# Designing a minibinder against a thioredoxin-family protein

The surface covered by the binder consists of a strand, the loop and helix that follow it, and nearby loops, including one at the start of the chain. It belongs to a thiol-disulfide isomerase/thioredoxin protein from the Terrabacteria group, and the sequence shown may be a single domain.

Target: MPLRMGTPLPELTGATEWINGEVTREQLLGSPVLVHFFAKSCPICHDNMPTVAEWRDRYADLGLKVVAIHMPREQSDTDLEAVRADIEALGIKEPCAIDNLHAIGERFENQLWPAYYVFDAEGVMRGRAGGYAGLRMIEPILKRVLGVEEATV

Starting binder, 66 residues: DFDKEFYATPVKTPNGKTEMILFEKNFKTGKITFYHVKSPDDLIEIKDPKEIKKYREYYKEKFGIN

Predicted complex (target, then binder):
Amino acid sequence: MPLRMGTPLPELTGATEWINGEVTREQLLGSPVLVHFFAKSCPICHDNMPTVAEWRDRYADLGLKVVAIHMPREQSDTDLEAVRADIEALGIKEPCAIDNLHAIGERFENQLWPAYYVFDAEGVMRGRAGGYAGLRMIEPILKRVLGVEEATV
Amino acid sequence: DFDKEFYATPVKTPNGKTEMILFEKNFKTGKITFYHVKSPDDLIEIKDPKEIKKYREYYKEKFGIN
Repeated sequence: MPLRMGTPLPELTGATEWINGEVTREQLLGSPVLVHFFAKSCPICHDNMPTVAEWRDRYADLGLKVVAIHMPREQSDTDLEAVRADIEALGIKEPCAIDNLHAIGERFENQLWPAYYVFDAEGVMRGRAGGYAGLRMIEPILKRVLGVEEATV
Repeated sequence: DFDKEFYATPVKTPNGKTEMILFEKNFKTGKITFYHVKSPDDLIEIKDPKEIKKYREYYKEKFGIN
């Protein structure tokens, strides 16, 4: 069941491990947040990572916080050494939770890889997306929570 | 727009061809729309009620989305 409109940013507790530092829900409040779910075994997730990294870097000055959640979708995704290597190879520089027990994923009710969740600075979910084209479809919502005015030429 | 969710996945048709289908749901109104995705920027809304019903069931069964 997908989360309902206006759903608060869930707690980020219960990760097996955090890479690039741990972040809490309380620390994220006050900033627009992009949370993205991936798995080492997920090719579409890997294909989309350059775009996620671009948004992280481009929108950092506008206050965007990005959080990565590695949520296993098969047994091989629970191998911590392989997952740590995948995170490094993907260029993930944001805080990344390794969620082997699905503790975080269950609170998001996440059942898709990849999945993207956009929260405003008050911790209210304003959009989500998944799959091949979903990342590009969420971008207007992301820009809106960041207060970016779209220019048309 | 605000308050929307999107899921774009390949769907195999009965004749074995793969079509990219986009699910869109407006959280505020509950409206669900499906599109054929020709490219990430080229969407054709699906208006046939029988097709809409088929894709609603598919997404619910495969992804738990409704």

All structures and outcomes here come from computation, not measurement. Each variant is compared with the parent sequence, meaning the best design so far.

## Phenylalanine 6 to valine, leucine 43 to isoleucine

Binder Phe6 lies in the first strand and Leu43 in the fourth. The starting design has no reliable placement on the target, so neither has known partners. Judged against the parent sequence, this variant's predicted hold is looser. Its placement is also uncertain, and the two replacements cannot be separated.

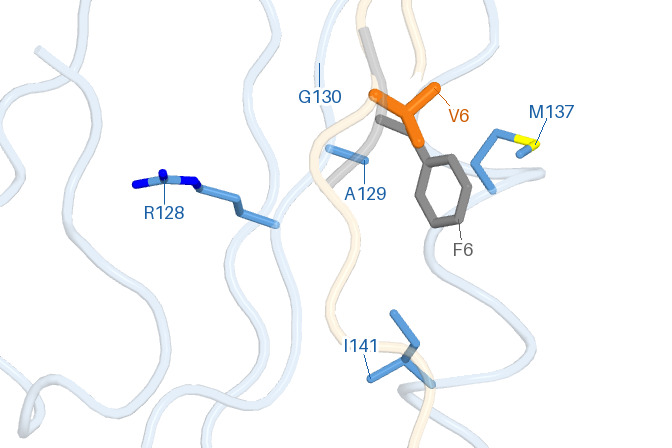
Phenylalanine 6 to valine near target Arg128, Met137 and Ile141, with the old side chain gray, the new one orange and target residues blue. These views use one predicted model apiece and draw its polar contacts as dashes; the text follows the consensus of the predictions, so the two can differ.

## Phenylalanine 6 to tyrosine

This replacement adds a hydroxyl to the ring of binder Phe6, whose partners remain unknown. The computed call is that binding is about flat. With no trustworthy pose to interpret, the parent sequence stays.

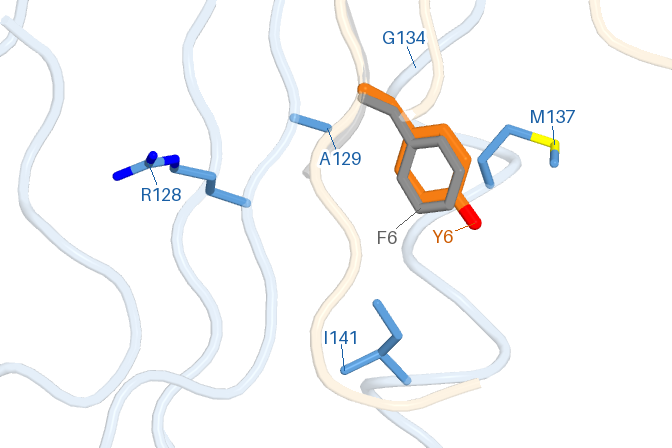
Phenylalanine 6 to tyrosine, with target Arg128, Met137 and Ile141.

## Glutamate 5 to asparagine

Binder Glu5, also in the first strand and without established contacts, becomes shorter and neutral. In simulations of the complex, the variant is predicted to bind less favorably than the parent sequence. The lost charge may matter, but the pose is too uncertain to tell.

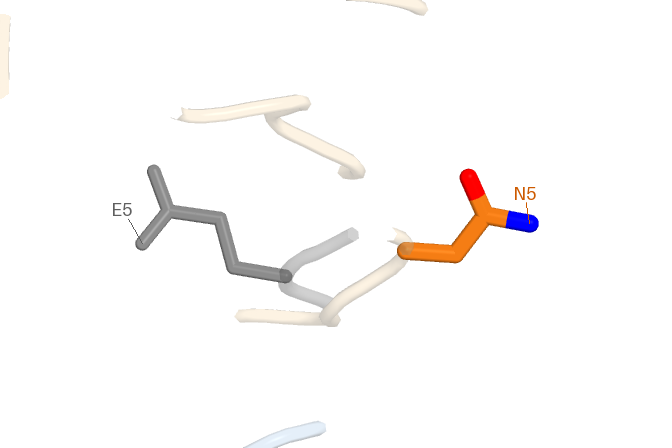
Glutamate 5 to asparagine, with the old binder superimposed on the new pose and no target residue near enough to draw.

## Lysine 28 to arginine, leucine 43 to alanine

Binder loop residue Lys28 keeps its charge while Leu43 shrinks; neither has assigned partners. Should both replacements be adopted, the target is expected to be held about equally tightly. Neither new side chain makes a lasting contact, and the starting design remains the parent sequence.

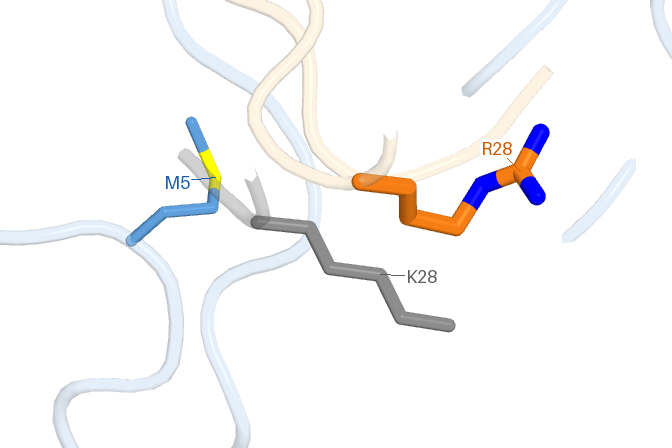
Lysine 28 to arginine, with target Met5.

## Alanine 8 to serine

Binder Ala8, in the first strand of the still unplaced parent sequence, gains a hydroxyl. In this variant, the modelled bond with the target is far stronger.

A definite pose appears. Ser8 makes backbone hydrogen bonds with target Gly130 and Tyr132, rests against Tyr132 and Ala133, and hydrogen-bonds to the backbone of Ala133. Binder Lys4 and Phe6 also pair with the target's backbone, so the first strand extends the target's sheet. The small hydroxyl probably anchors this pairing where the target's strand turns into a loop. Ser8 is carried forward.

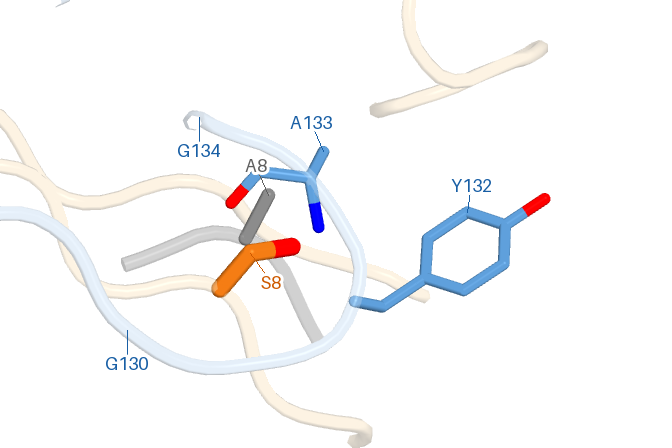
Alanine 8 to serine, with target Gly130, Tyr132 and Ala133.

## Lysine 4 to methionine

Binder Lys4 forms backbone hydrogen bonds with target Arg126 and Arg128. If methionine is introduced here, binding is predicted to weaken. Those bonds persist, Met4 reaches target Ile141, and binder Phe2 gains target Val145. The contacts do not explain the decline, a reminder that more packing need not mean a better design. Lys4 stays.

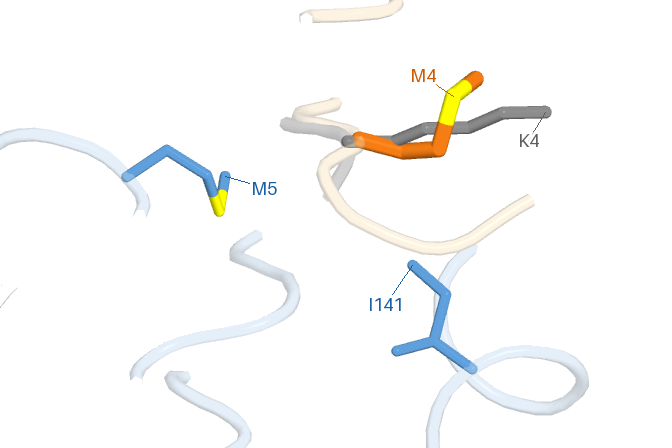
Lysine 4 to methionine, with target Met5 and Ile141.

## Phenylalanine 27 to tryptophan, serine 39 to isoleucine

Binder Phe27, in a loop, lies against target Met5, while Ser39, in the third strand, only grazes target Tyr132. Against the parent sequence, the computed hold is far looser, and the pose becomes unreliable. Both replacements add bulk, so crowding is plausible, but either could be responsible.

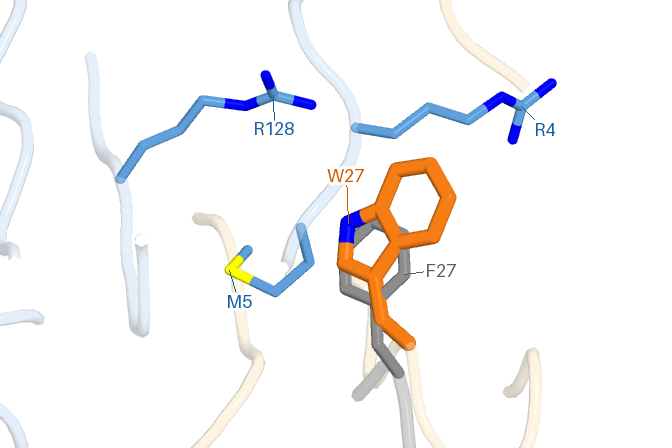
Phenylalanine 27 to tryptophan, with target Arg4, Met5 and Arg128.

## Phenylalanine 2 to leucine, lysine 62 to asparagine

Binder Phe2, in the opening loop, contacts target Ile141 and Arg144. Lys62, in the binder's helix, has no persistent partner. The prediction for this pair is that binding is up.

Leu2 keeps both contacts and adds target Arg126, while Asn62 stays off the interface. Binder Asp41 gains target Arg136, and binder Leu22 shifts from target Met137 to Ala133. Leucine may fit better between the isoleucine and the arginines' hydrocarbon stems, although no variant isolates its effect. Both replacements join the parent sequence.

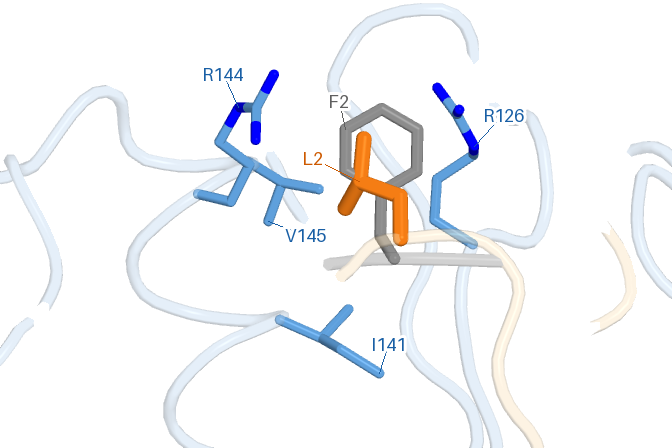
Phenylalanine 2 to leucine, with target Arg126, Ile141, Arg144 and Val145.

## Leucine 22 to proline

Binder Leu22, in the second strand, now rests on target Ala133. In the simulated complex, the proline variant is predicted to bind far less favorably and has no dependable pose. Proline lacks a backbone amide hydrogen and restricts the chain's geometry, so it probably disrupts the binder's own sheet.

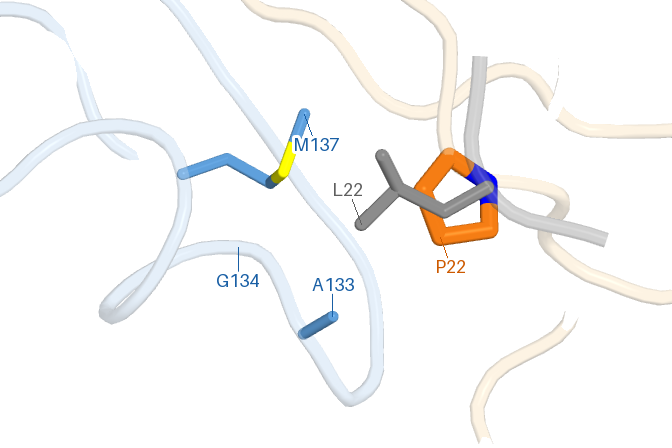
Leucine 22 to proline, with target Ala133, Gly134 and Met137.

## Phenylalanine 6 to leucine

Binder Phe6 pairs through its backbone with target Arg128 and Gly130, and contacts Ala129, Met137 and Ile138. Should leucine be adopted, the target is predicted to be held more weakly.

The backbone pairing survives, but Leu6 does not reach Ile138. Binder Asp3 loses target Met5, binder Val37 loses target Ala133, and Leu22 moves back to Met137. The smaller side chain probably underfills the hydrophobic space between the target's strand and helix, consistent with the earlier valine-containing variant. Phe6 stays.

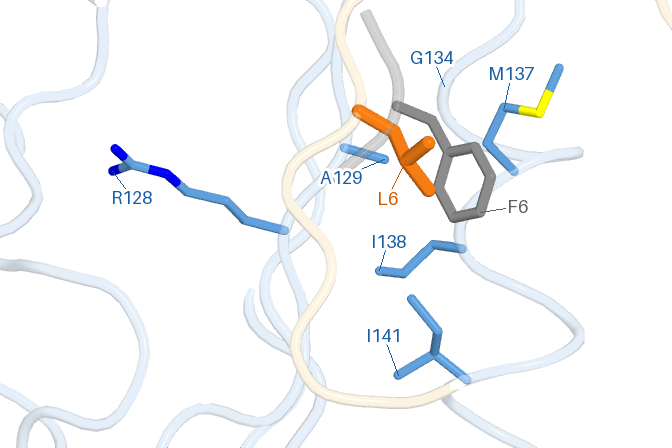
Phenylalanine 6 to leucine, with target Ala129, Met137, Ile138 and Ile141.

## Leucine 22 to asparagine

Binder Leu22, still against target Ala133, gives way to a polar side chain of similar size. The computed bond with the target is stronger than in the parent sequence.

Asn22 lies against target Met137. Binder Pro40 takes up Ala133 as Val37 leaves it, Phe6 trades target Ile138 for Ile141, and binder Thr9 gains target Leu112. Unlike proline, asparagine preserves the strand's backbone hydrogen bonding, and it may let the binder settle more comfortably against the helix. Asn22 is carried forward.

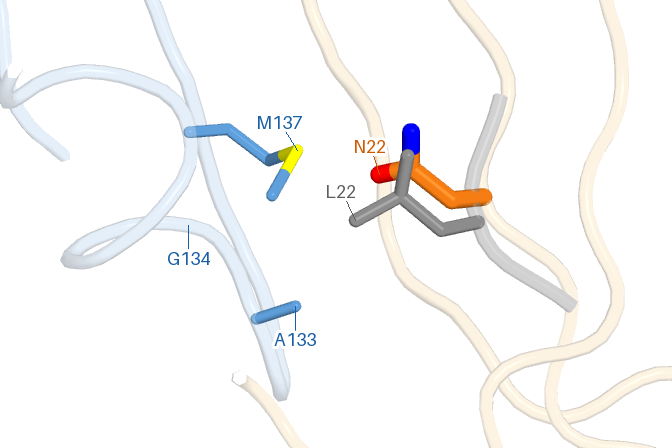
Leucine 22 to asparagine, with target Ala133, Gly134 and Met137.

## Phenylalanine 6 to tyrosine, tyrosine 7 to leucine

Binder Phe6 now contacts target Ala129, Met137 and Ile141, while Tyr7, on the strand's other face, contacts target Leu112. If both replacements are introduced, modelled binding weakens greatly.

Tyr6 keeps the old contacts and adds Ile138; Leu7 touches Leu112 and Gly130. However, binder Thr9 and Phe63 both lose Leu112, and Asn22 loses Met137. The ring at position 7 may organize the packing around Leu112. Tyr6 alone made little difference, but in an unplaced design, so it cannot be cleared here.

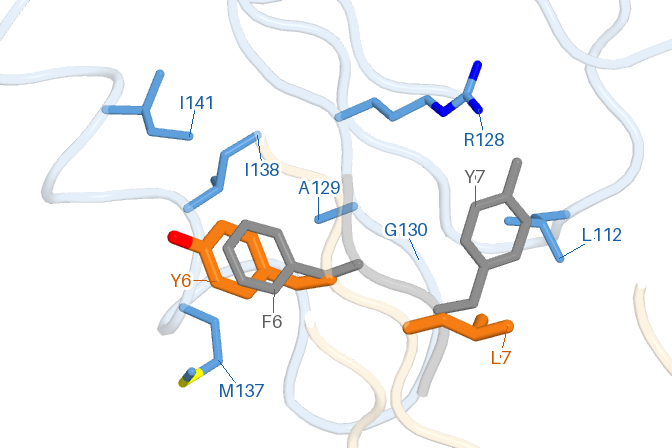
Phenylalanine 6 to tyrosine and tyrosine 7 to leucine, with target Leu112, Gly130, Met137 and Ile141.

## Isoleucine 65 to serine

Binder Ile65, in the terminal loop, sits against target Pro2. Relative to the parent sequence, the variant's predicted hold is much looser.

Ser65 has no lasting partner. Binder Lys4 and Phe6 gain contacts, but Ser8 loses its backbone bond to target Tyr132, Thr9 loses Leu112, and Pro40 loses Ala133. Removing this outlying hydrophobic anchor seems to let the whole binder shift.

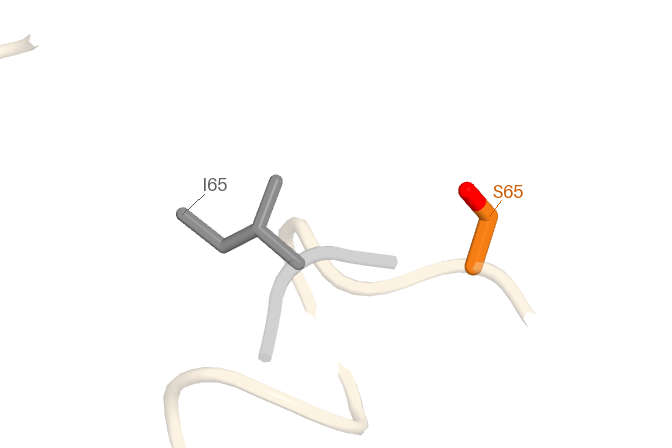
Isoleucine 65 to serine, with the old binder overlaid on the new pose and no target residue within drawing range.

## Proline 40 to asparagine

Binder Pro40, in a loop, nestles against target Tyr132, Ala133 and Arg136. The computed verdict on asparagine is that binding is sharply down. Asn40 only brushes Tyr132 and Arg136, and binder Phe63 loses target Leu112. Proline probably supplies both a compact nonpolar surface and the stiffness that holds it in place.

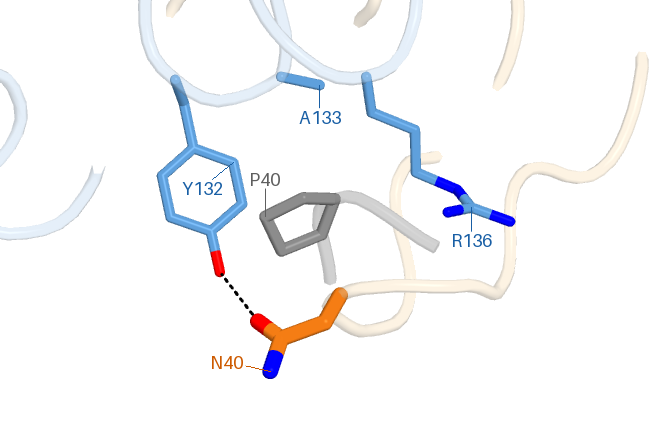
Proline 40 to asparagine, with target Tyr132, Ala133 and Arg136.

## Aspartate 3 to glutamate, glutamate 5 to lysine

Binder Asp3, in the opening loop, contacts target Met5 and makes a backbone hydrogen bond and a salt bridge with target Arg126. Binder Glu5 lies along target Arg128 and forms a salt bridge with it. In simulation, this variant is expected to bind far less favorably than the parent sequence, and its placement becomes uncertain. A positive charge facing Arg128 is the likelier cause, though lengthening Asp3 may contribute.

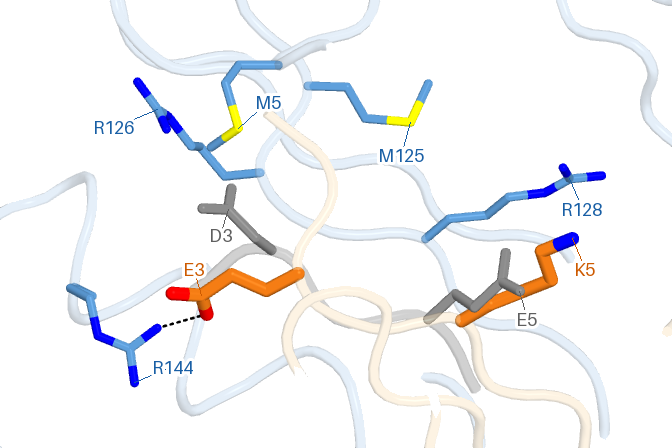
Aspartate 3 to glutamate and glutamate 5 to lysine, with target Met5, Arg126 and Arg128.

## Glutamate 5 to tyrosine, aspartate 41 to asparagine

Binder Glu5 pairs with target Arg128, and binder loop residue Asp41 touches target Arg136. With both replacements, the target is expected to be held far more weakly. No reliable pose remains. Each removes a negative charge beside an arginine, and their effects cannot be separated. Still, every variant lacking Glu5 fares worse in prediction, suggesting that its charge matters.

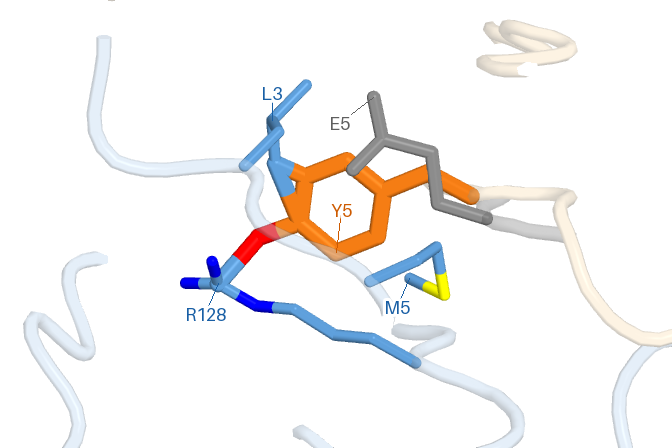
Glutamate 5 to tyrosine, with target Leu3, Met5 and Arg128.

## What this target wants from a binder

The best design carries Leu2, Ser8, Asn22 and Asn62. It has a confidently modelled interface and is predicted to bind far better than the start.

Final binder: DLDKEFYSTPVKTPNGKTEMINFEKNFKTGKITFYHVKSPDDLIEIKDPKEIKKYREYYKENFGIN

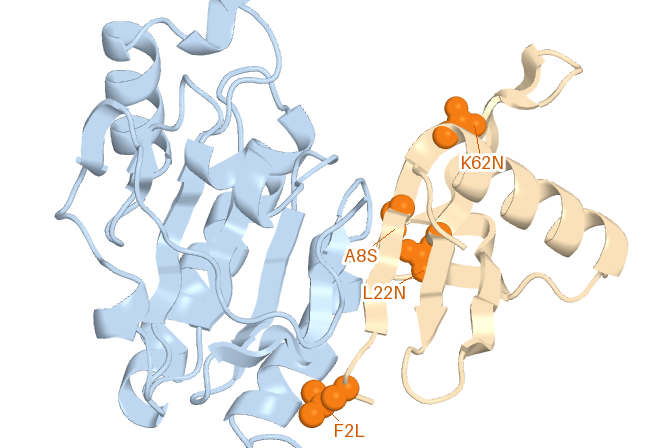
The final complex, with the target pale blue, the binder pale orange and side chains that differ from the start as orange spheres.

The predictions favor a binder strand paired with the target's backbone from Arg126 to Tyr132, ending with the small hydroxyl of Ser8 at target Ala133. Along this stretch, they favor acidic residues at binder positions 3 and 5 facing target Arg126 and Arg128, lysine over methionine at 4, phenylalanine at 6 against target Met137 and Ile141, and probably tyrosine at 7 against target Leu112.

Around that strand, the models prefer rigid Pro40 beside target Tyr132, hydrophobic Ile65 on target Pro2, and Asn22 by target Met137. Leucine at binder position 2 also appears suitable, though it is tested only alongside Asn62.

The predictions argue against proline at binder position 22, a smaller side chain at 6, removing the negative charge at 5, polar replacements at 40 or 65, and enlarging 27 and 39 together.